# Side-chain swaps in a minibinder against a regulator of nucleoside diphosphate kinase

## The sequences and the site

The target, a regulator of nucleoside diphosphate kinase from Cyclobacteriaceae: MQEPIMVTTSIYDFIKDRIRRKRVTPAEEQLLTAELQTAKQVVSRELPENVVKVGSRVSIKDHTLGIEKEYHFVGMGKSKPSKGRYAIDSSIALATLGRKEGNVIDWTFDDSMRKIEILSVKNTV

The starting binder, a three-helix design of 71 residues: SAYVDSVRRQYKAFGWSYKQVRQGAKNQIRITRRKLRSGKYSGREVRSLRRALRELQRMLRAARQLIREAQ

This is the structural model for those sequences.
Amino acid sequence: MQEPIMVTTSIYDFIKDRIRRKRVTPAEEQLLTAELQTAKQVVSRELPENVVKVGSRVSIKDHTLGIEKEYHFVGMGKSKPSKGRYAIDSSIALATLGRKEGNVIDWTFDDSMRKIEILSVKNTV
Amino acid sequence: SAYVDSVRRQYKAFGWSYKQVRQGAKNQIRITRRKLRSGKYSGREVRSLRRALRELQRMLRAARQLIREAQ
């Protein structure tokens, strides 16, 4: 069983709205619906330094291909993938927001189980 | 092909370039072949490793195709 994600109420509501409006894939909907059932909603100052949030720089490993990539998670409309900036509605952001450094996420992508690991979370510039 | 579409979707979902997928697949093929040569694995495990190897090889070909098309 995965640990509950920890998010602000605004991010919780954002994810819930994405699901309600069908703005996520079926695999994302399955993952996010389960995560919201046990999510811990907190105020921003209560988010630990090792939790993925808006503004985080996150290193993530895919265990199928051994690929490691750093993501800078940014707000809606600020995506610039060529600069490593991914908005919070991107697939990788939705899968990792509210999770702690060291978490491993299992989900179905293209009918196969993928294992994504959060290697590090940096929340200071 | 289905694997070409999968590599495109991985780029969209995770931001992995076609070159990153190519290199990742090459590395994992090397690792999987080493495991198969080791003799450490049982029949079920060997069948699983061979299946994974075939999938990686298909993904490598798809990534190479996408790289060629972009040149």

The site combined the target's Asp62–Tyr71 stretch, including a loop bearing Leu65, with Ile92 and the Phe109–Arg114 segment. The binder met it through helix 1, the following loop, and parts of helices 2 and 3. Unless marked otherwise, residues numbered below 60 are the binder's and higher ones the target's. All structures and binding outcomes were computed from models of the complex, and none was measured.

## Helix 1 and its neighbors

The first mutant had valine in place of Ala13 and asparagine in place of Gly24. Ala13 had rested on Phe109 and shared a backbone hydrogen bond with Ile92, while Gly24 grazed Leu65. Against the running best, then the starting design, predicted binding favored the original. No reliable pose emerged; branched valine may have suited the helix poorly.

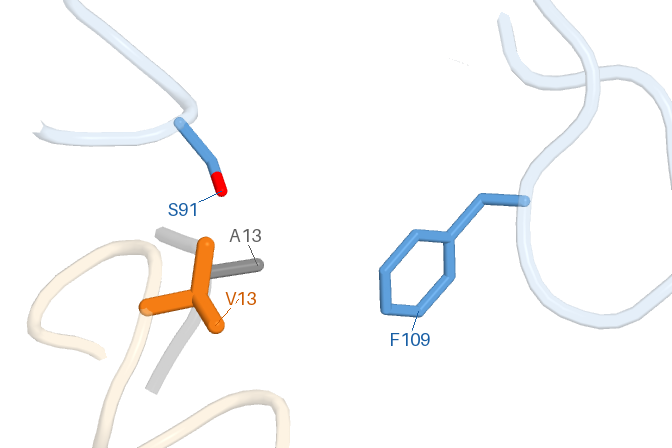
Valine in place of Ala13 near target Ser91 and Phe109, overlaid on the earlier pose, with the old side chain gray, the new orange and target residues blue. Dashes in these pictures mark polar contacts in a single prediction; the description keeps to bonds found in a majority of the models.

Next came tyrosine in place of Phe14 and tryptophan in place of Val21. Phe14 had lain against Ile92, Trp107, Phe109 and Arg114, its backbone hydrogen-bonded to Tyr71; Val21 touched Leu65. Set against the running best, this mutant was predicted to bind far less well. Its placement was uncertain, and either enlargement could have crowded the interface.

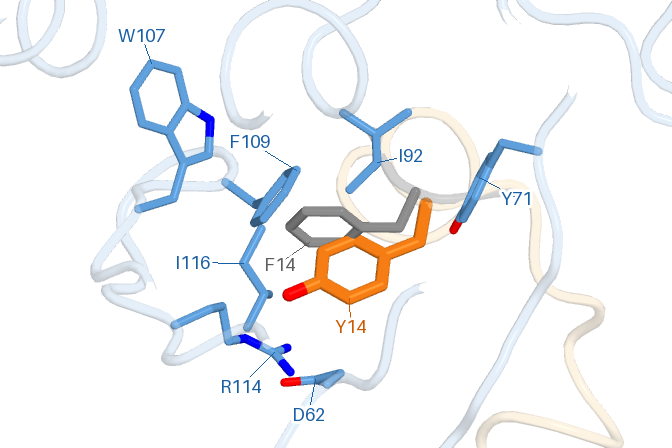
Tyrosine in place of Phe14, with target Tyr71, Ile92, Trp107 and Phe109.

Methionine in place of that same Phe14 was paired with serine in place of Gly15, a loop residue that brushed Lys69 and Tyr86. The swaps greatly weakened predicted binding and left no dependable pose. Glycine allows backbone angles that serine disfavors, which may have mattered in this turn.

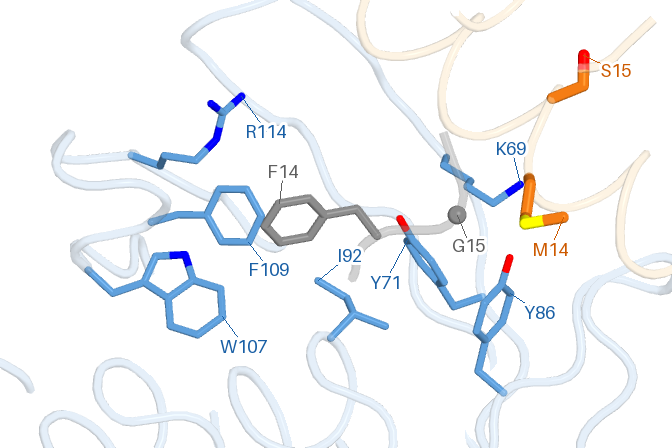
Methionine in place of Phe14 and serine in place of Gly15, overlaid on the earlier pose near target Lys69, Tyr86 and Phe109.

Another mutant took glutamate in place of Arg9, which had formed a salt bridge with Asp110, and methionine in place of Leu56, which skimmed Thr64 and Leu65. The complex was expected to be much less stable. It could not be modeled with confidence, plausibly because one acid now faced another.

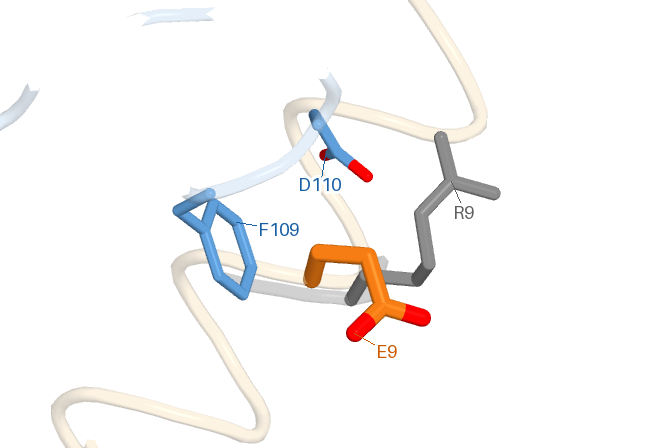
Glutamate in place of Arg9, overlaid on the earlier pose beside target Phe109 and Asp110.

Proline in place of Ala13, beside Phe109, accompanied tyrosine in place of Val21, beside Leu65. The predicted advantage lay heavily with the running best. The mutant had no trustworthy pose; proline lacks an amide hydrogen and may have distorted helix 1.

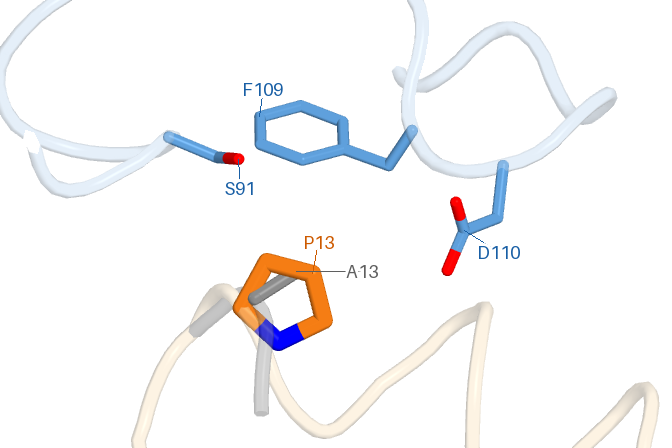
Proline in place of Ala13, with target Ser91, Phe109 and Asp110.

Leucine in place of Arg9, the partner of Asp110, was combined with serine in place of Gly15, near Lys69. Modeled binding proved far inferior, with no settled pose. Leucine could not form the salt bridge, although the serine was also suspect.

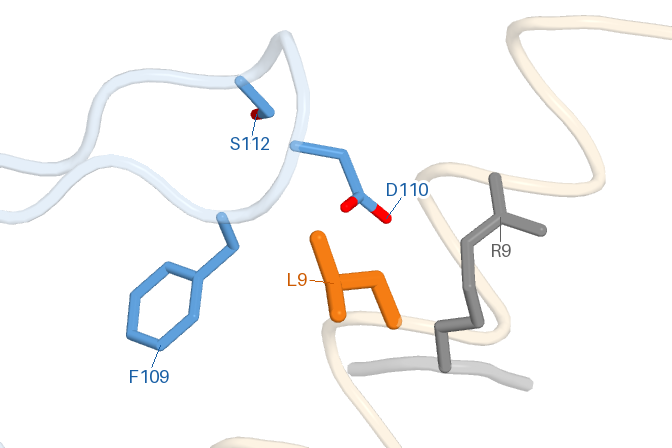
Leucine in place of Arg9, with target Phe109, Asp110 and Ser112.

## The loop and its flanking helices

Glutamine in place of Trp16 came with alanine in place of Gln28. Trp16 had covered Asp62, Leu65, Ile67 and Arg114, and Gln28 had leaned on Leu65. The pair sharply weakened predicted binding. No convincing arrangement was found, perhaps because both swaps stripped cover from the target's hydrophobic side chains.

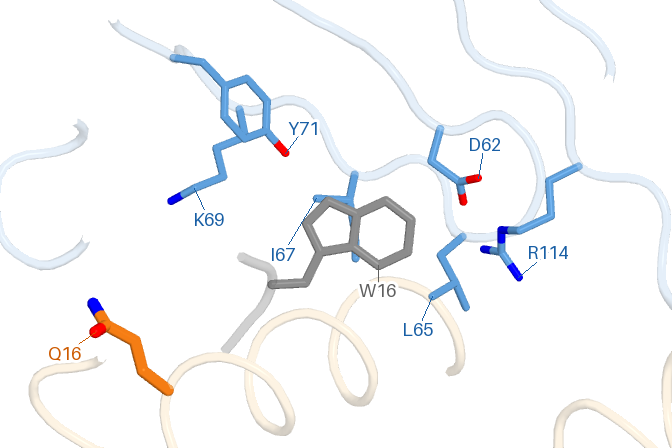
Glutamine in place of Trp16, overlaid on the earlier pose near target Asp62, Leu65, Ile67 and Arg114.

With isoleucine in place of Arg9, opposite Asp110, and methionine in place of Leu56, near Thr64, the complex was expected to be far less stable. The pose was again unresolved. Every replacement of Arg9 had fared badly, suggesting that its charge mattered, though none was tested alone.

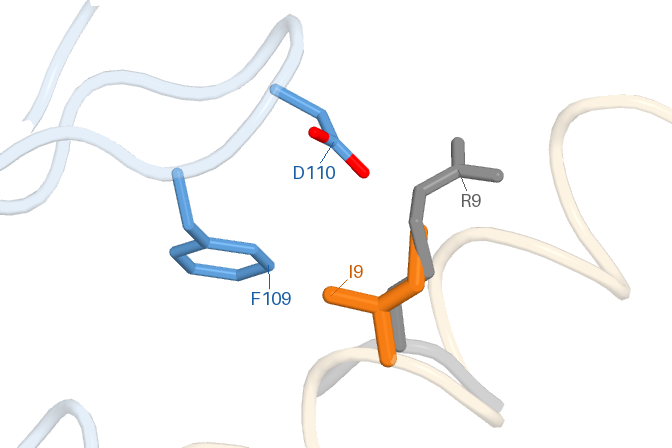
Isoleucine in place of Arg9, with target Phe109 and Asp110.

Leucine in place of Phe14 and phenylalanine in place of Trp16 changed the rings lying against Phe109 and Ile67, respectively. Here the predicted advantage went to the mutant by a wide margin, and it became the running best. Leu14 kept Phe109, Arg114 and the backbone bond to Tyr71 but gave up Ile92 and Trp107. Phe16 touched Asp62, Ile67 and Lys69, and the binder's Gln10 gained a hydrogen bond to Ser112. Together, the smaller hydrophobic groups may have let the binder seat better.

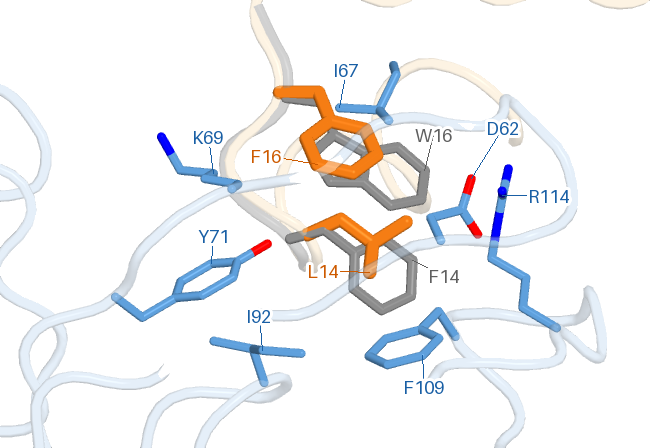
Leucine in place of Phe14 and phenylalanine in place of Trp16, with target Ile67, Lys69, Tyr71 and Phe109.

The same positions then received methionine in place of Leu14, next to Phe109 and Arg114, and leucine in place of Phe16, next to Asp62, Ile67 and Lys69. Predicted binding was inferior to that of the new running best. Met14 reached Asp62 but left Arg114, while Leu16 retained only Ile67 and Lys69. A flat ring probably filled position 16 better.

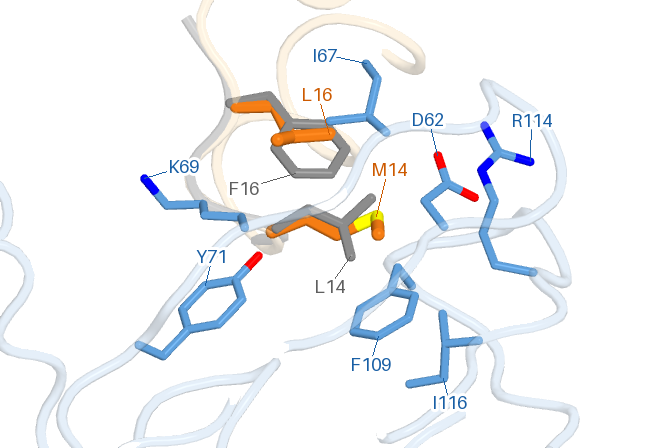
Methionine in place of Leu14 and leucine in place of Phe16, with target Asp62, Ile67, Lys69 and Phe109.

Arginine in place of Phe16, the ring on Ile67, was joined by isoleucine in place of Leu56, at the edge of Leu65. These swaps greatly weakened modeled binding. The binder moved elsewhere, with Arg16 bridging to the target's Asp13 and Asp17 and Ile56 meeting the target's Thr9. A positive charge presumably sat poorly beside Ile67 and Lys69.

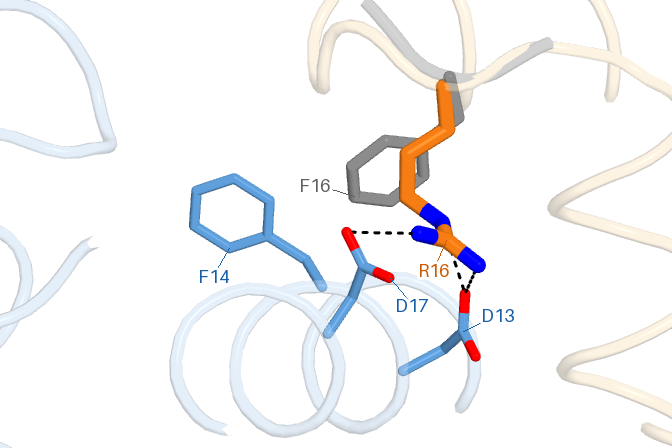
Arginine in place of Phe16 near the target's Asp13, Phe14 and Asp17, with the old binder overlaid on the new pose.

Alanine in place of Gly15 and arginine in place of Ala25 altered residues that lightly touched Lys69 and Tyr86, and Leu65, respectively. The complex was predicted to be much less stable, and its geometry was uncertain. The turn may have needed glycine, or arginine may have been too bulky.

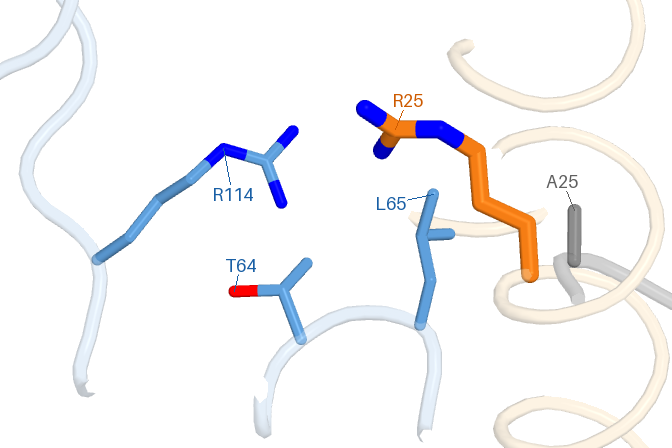
Arginine in place of Ala25, overlaid on the earlier pose near target Thr64, Leu65 and Arg114.

A further mutant carried alanine in place of Gln10 and leucine in place of Met59. Gln10 had touched Phe109 and hydrogen-bonded to Ser112 and Arg114; Met59 had only grazed Leu65 and Arg114. The prediction was roughly a tie, so the running best stood. Gln10's bonds disappeared, as did one from Ser6 to Asp110, but Leu59 settled on Leu65, Arg9 bridged to Asp111 and Tyr11 bonded to Asp62. Gains apparently offset losses.

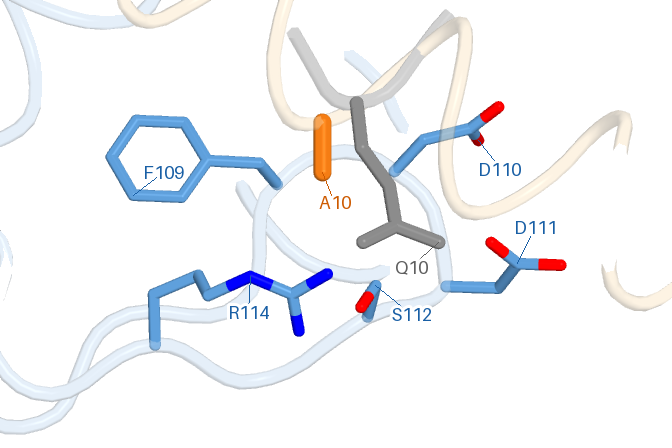
Alanine in place of Gln10, with target Phe109, Ser112 and Arg114.

## Helices 2 and 3 and the surface around target Leu65

Glutamate in place of Gln20, which brushed Ile67, came with alanine in place of Val21, which rested on Leu65. Predicted binding was superior, and this mutant became the running best. Glu20 formed a salt bridge with Lys69, Ala21 only skimmed Leu65 and Ile67, and Gln28 gained contact with Gly66. The charge pair, a closer approach of helix 2, or both could explain the gain.

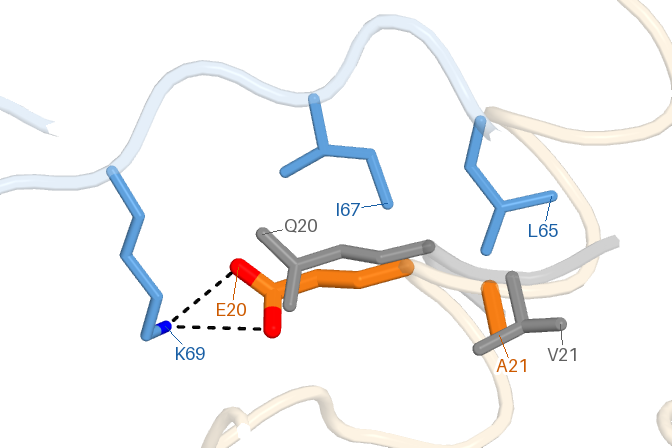
Glutamate in place of Gln20 and alanine in place of Val21, with target Leu65, Ile67 and Lys69.

Phenylalanine in place of Leu14, which touched Phe109 and Arg114, was tried with leucine in place of Ala25, which grazed Leu65. Predicted binding fell steeply. Phe14 added Asp62, Ile92 and Ile116 to its neighbors and Leu25 pressed on Leu65, yet Gln28 lost Gly66 and Met59 lost Leu65. Added bulk seemed to displace existing contacts.

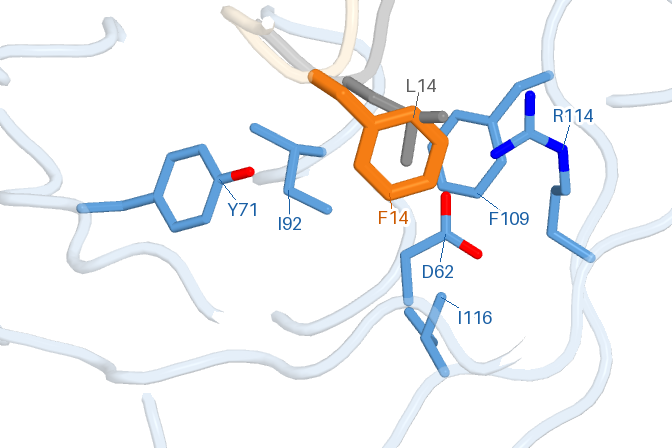
Phenylalanine in place of Leu14, with target Asp62, Ile92, Phe109 and Ile116.

Leucine in place of Ala25 recurred with phenylalanine in place of Leu56; both original residues had lain just within reach of Leu65. The complex was expected to be less stable. Leu25 again met Leu65, Phe56 merely brushed Thr64, Gln28 left Gly66, and Met59 left Thr64 and Leu65. The repeated losses suggested that Leu25 propped the helices away from the target's loop.

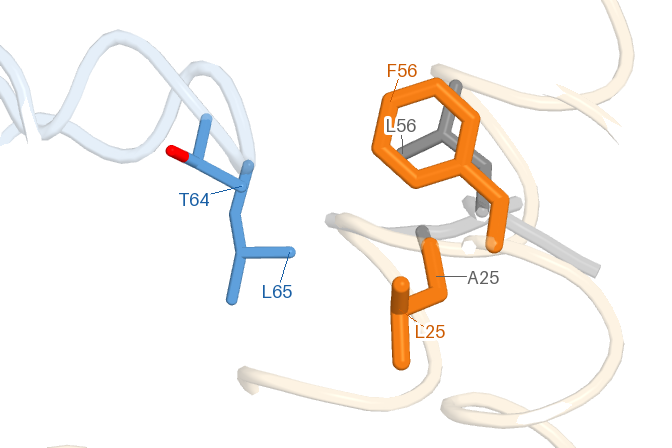
Leucine in place of Ala25 and phenylalanine in place of Leu56, with target Thr64 and Leu65.

Tyrosine in place of Phe16, now against Asp62, Leu65, Ile67 and Lys69, was paired with proline in place of Ala21, near Leu65 and Ile67. The running best held a large predicted advantage. No credible pose resulted; proline may have disrupted helix 2, or the added hydroxyl may have lacked room.

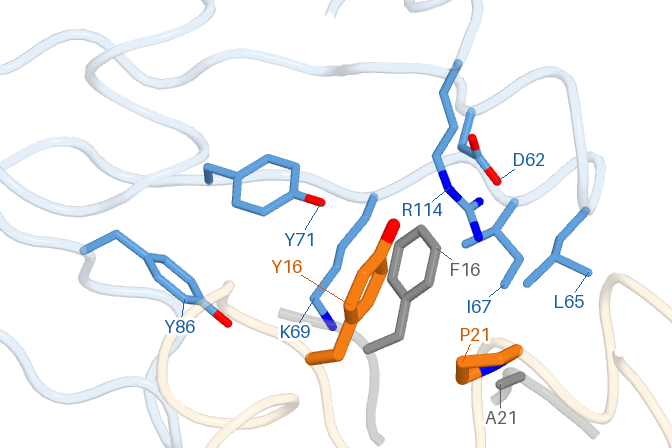
Tyrosine in place of Phe16 and proline in place of Ala21, overlaid on the earlier pose near target Asp62, Leu65, Ile67 and Lys69.

Phenylalanine in place of Gln28, which lay along Leu65 and Gly66, accompanied methionine in place of Leu56, at the fringe of Thr64 and Leu65. Modeled binding was far inferior. Met56 engaged both neighbors, but Phe28 only grazed Thr64 and Met59 lost Leu65. The ring apparently could not follow the loop as glutamine had.

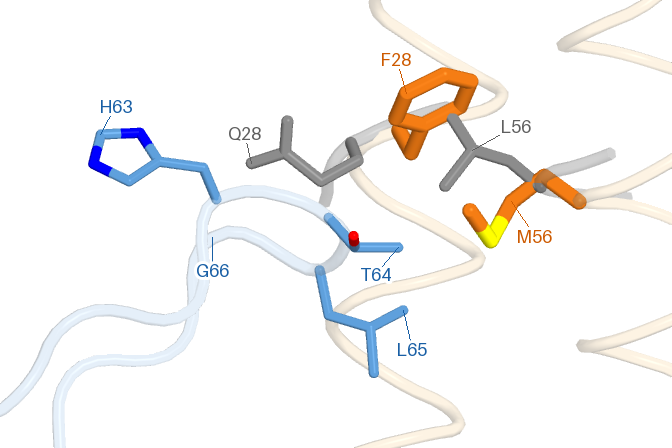
Phenylalanine in place of Gln28 and methionine in place of Leu56, with target Thr64, Leu65 and Gly66.

Arginine in place of Gln10, which bonded to Ser112 and Arg114, came with leucine in place of Phe16, which spanned Asp62 to Lys69. The swaps greatly weakened predicted binding. Arg10 touched Ser112 but sat close to Arg114, Leu16 kept only Ile67, and Leu14 lost Arg114. Repulsion and thinner packing probably outweighed a new backbone bond from Gly15 to Tyr86.

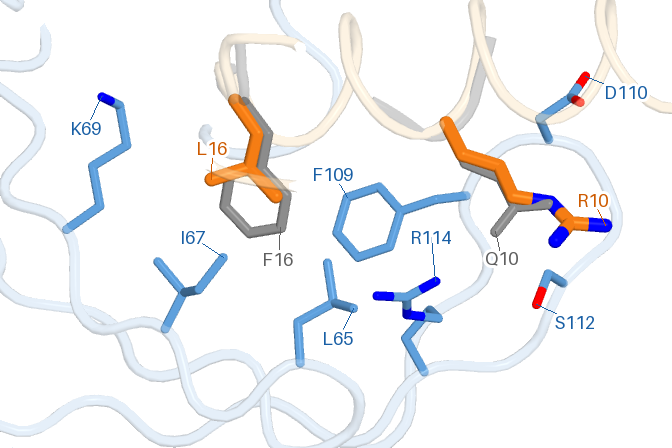
Arginine in place of Gln10 and leucine in place of Phe16, with target Ile67, Ser112 and Arg114.

## The interface as a whole

The best design overall carried Leu14, Phe16, Glu20 and Ala21. Its interface was modeled with confidence, and it was predicted to bind far better than the start.

Its sequence: SAYVDSVRRQYKALGFSYKEARQGAKNQIRITRRKLRSGKYSGREVRSLRRALRELQRMLRAARQLIREAQ

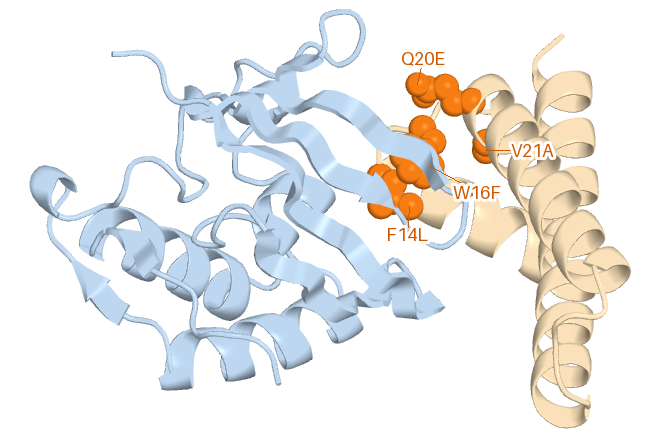
The final complex, with the target pale blue, the binder pale orange and side chains differing from the start as orange spheres.

Because swaps came in pairs, individual preferences remained inferences. At the center, the predictions favored a moderately sized hydrophobic pair: leucine at 14 against Phe109 and Arg114, and phenylalanine at 16 over Ile67 and its neighbors. Glycine between them suited a turn anchored by backbone bonds to Lys69 and Tyr71.

On either side they favored complementary charges, with Arg9 facing Asp110 and Glu20 facing Lys69. Ser6 and Gln10 supplied hydrogen bonds, although Gln10 could be lost when other contacts compensated. Around Leu65 they favored alanines at 21 and 25, leaving Tyr11, Gln28 and Met59 to reach the target's loop.

The predictions argued against prolines in the helices, side chains at 15, polar groups at 16, a positive charge beside Arg114, and extra bulk around Leu65, where a new contact often came at the cost of existing ones.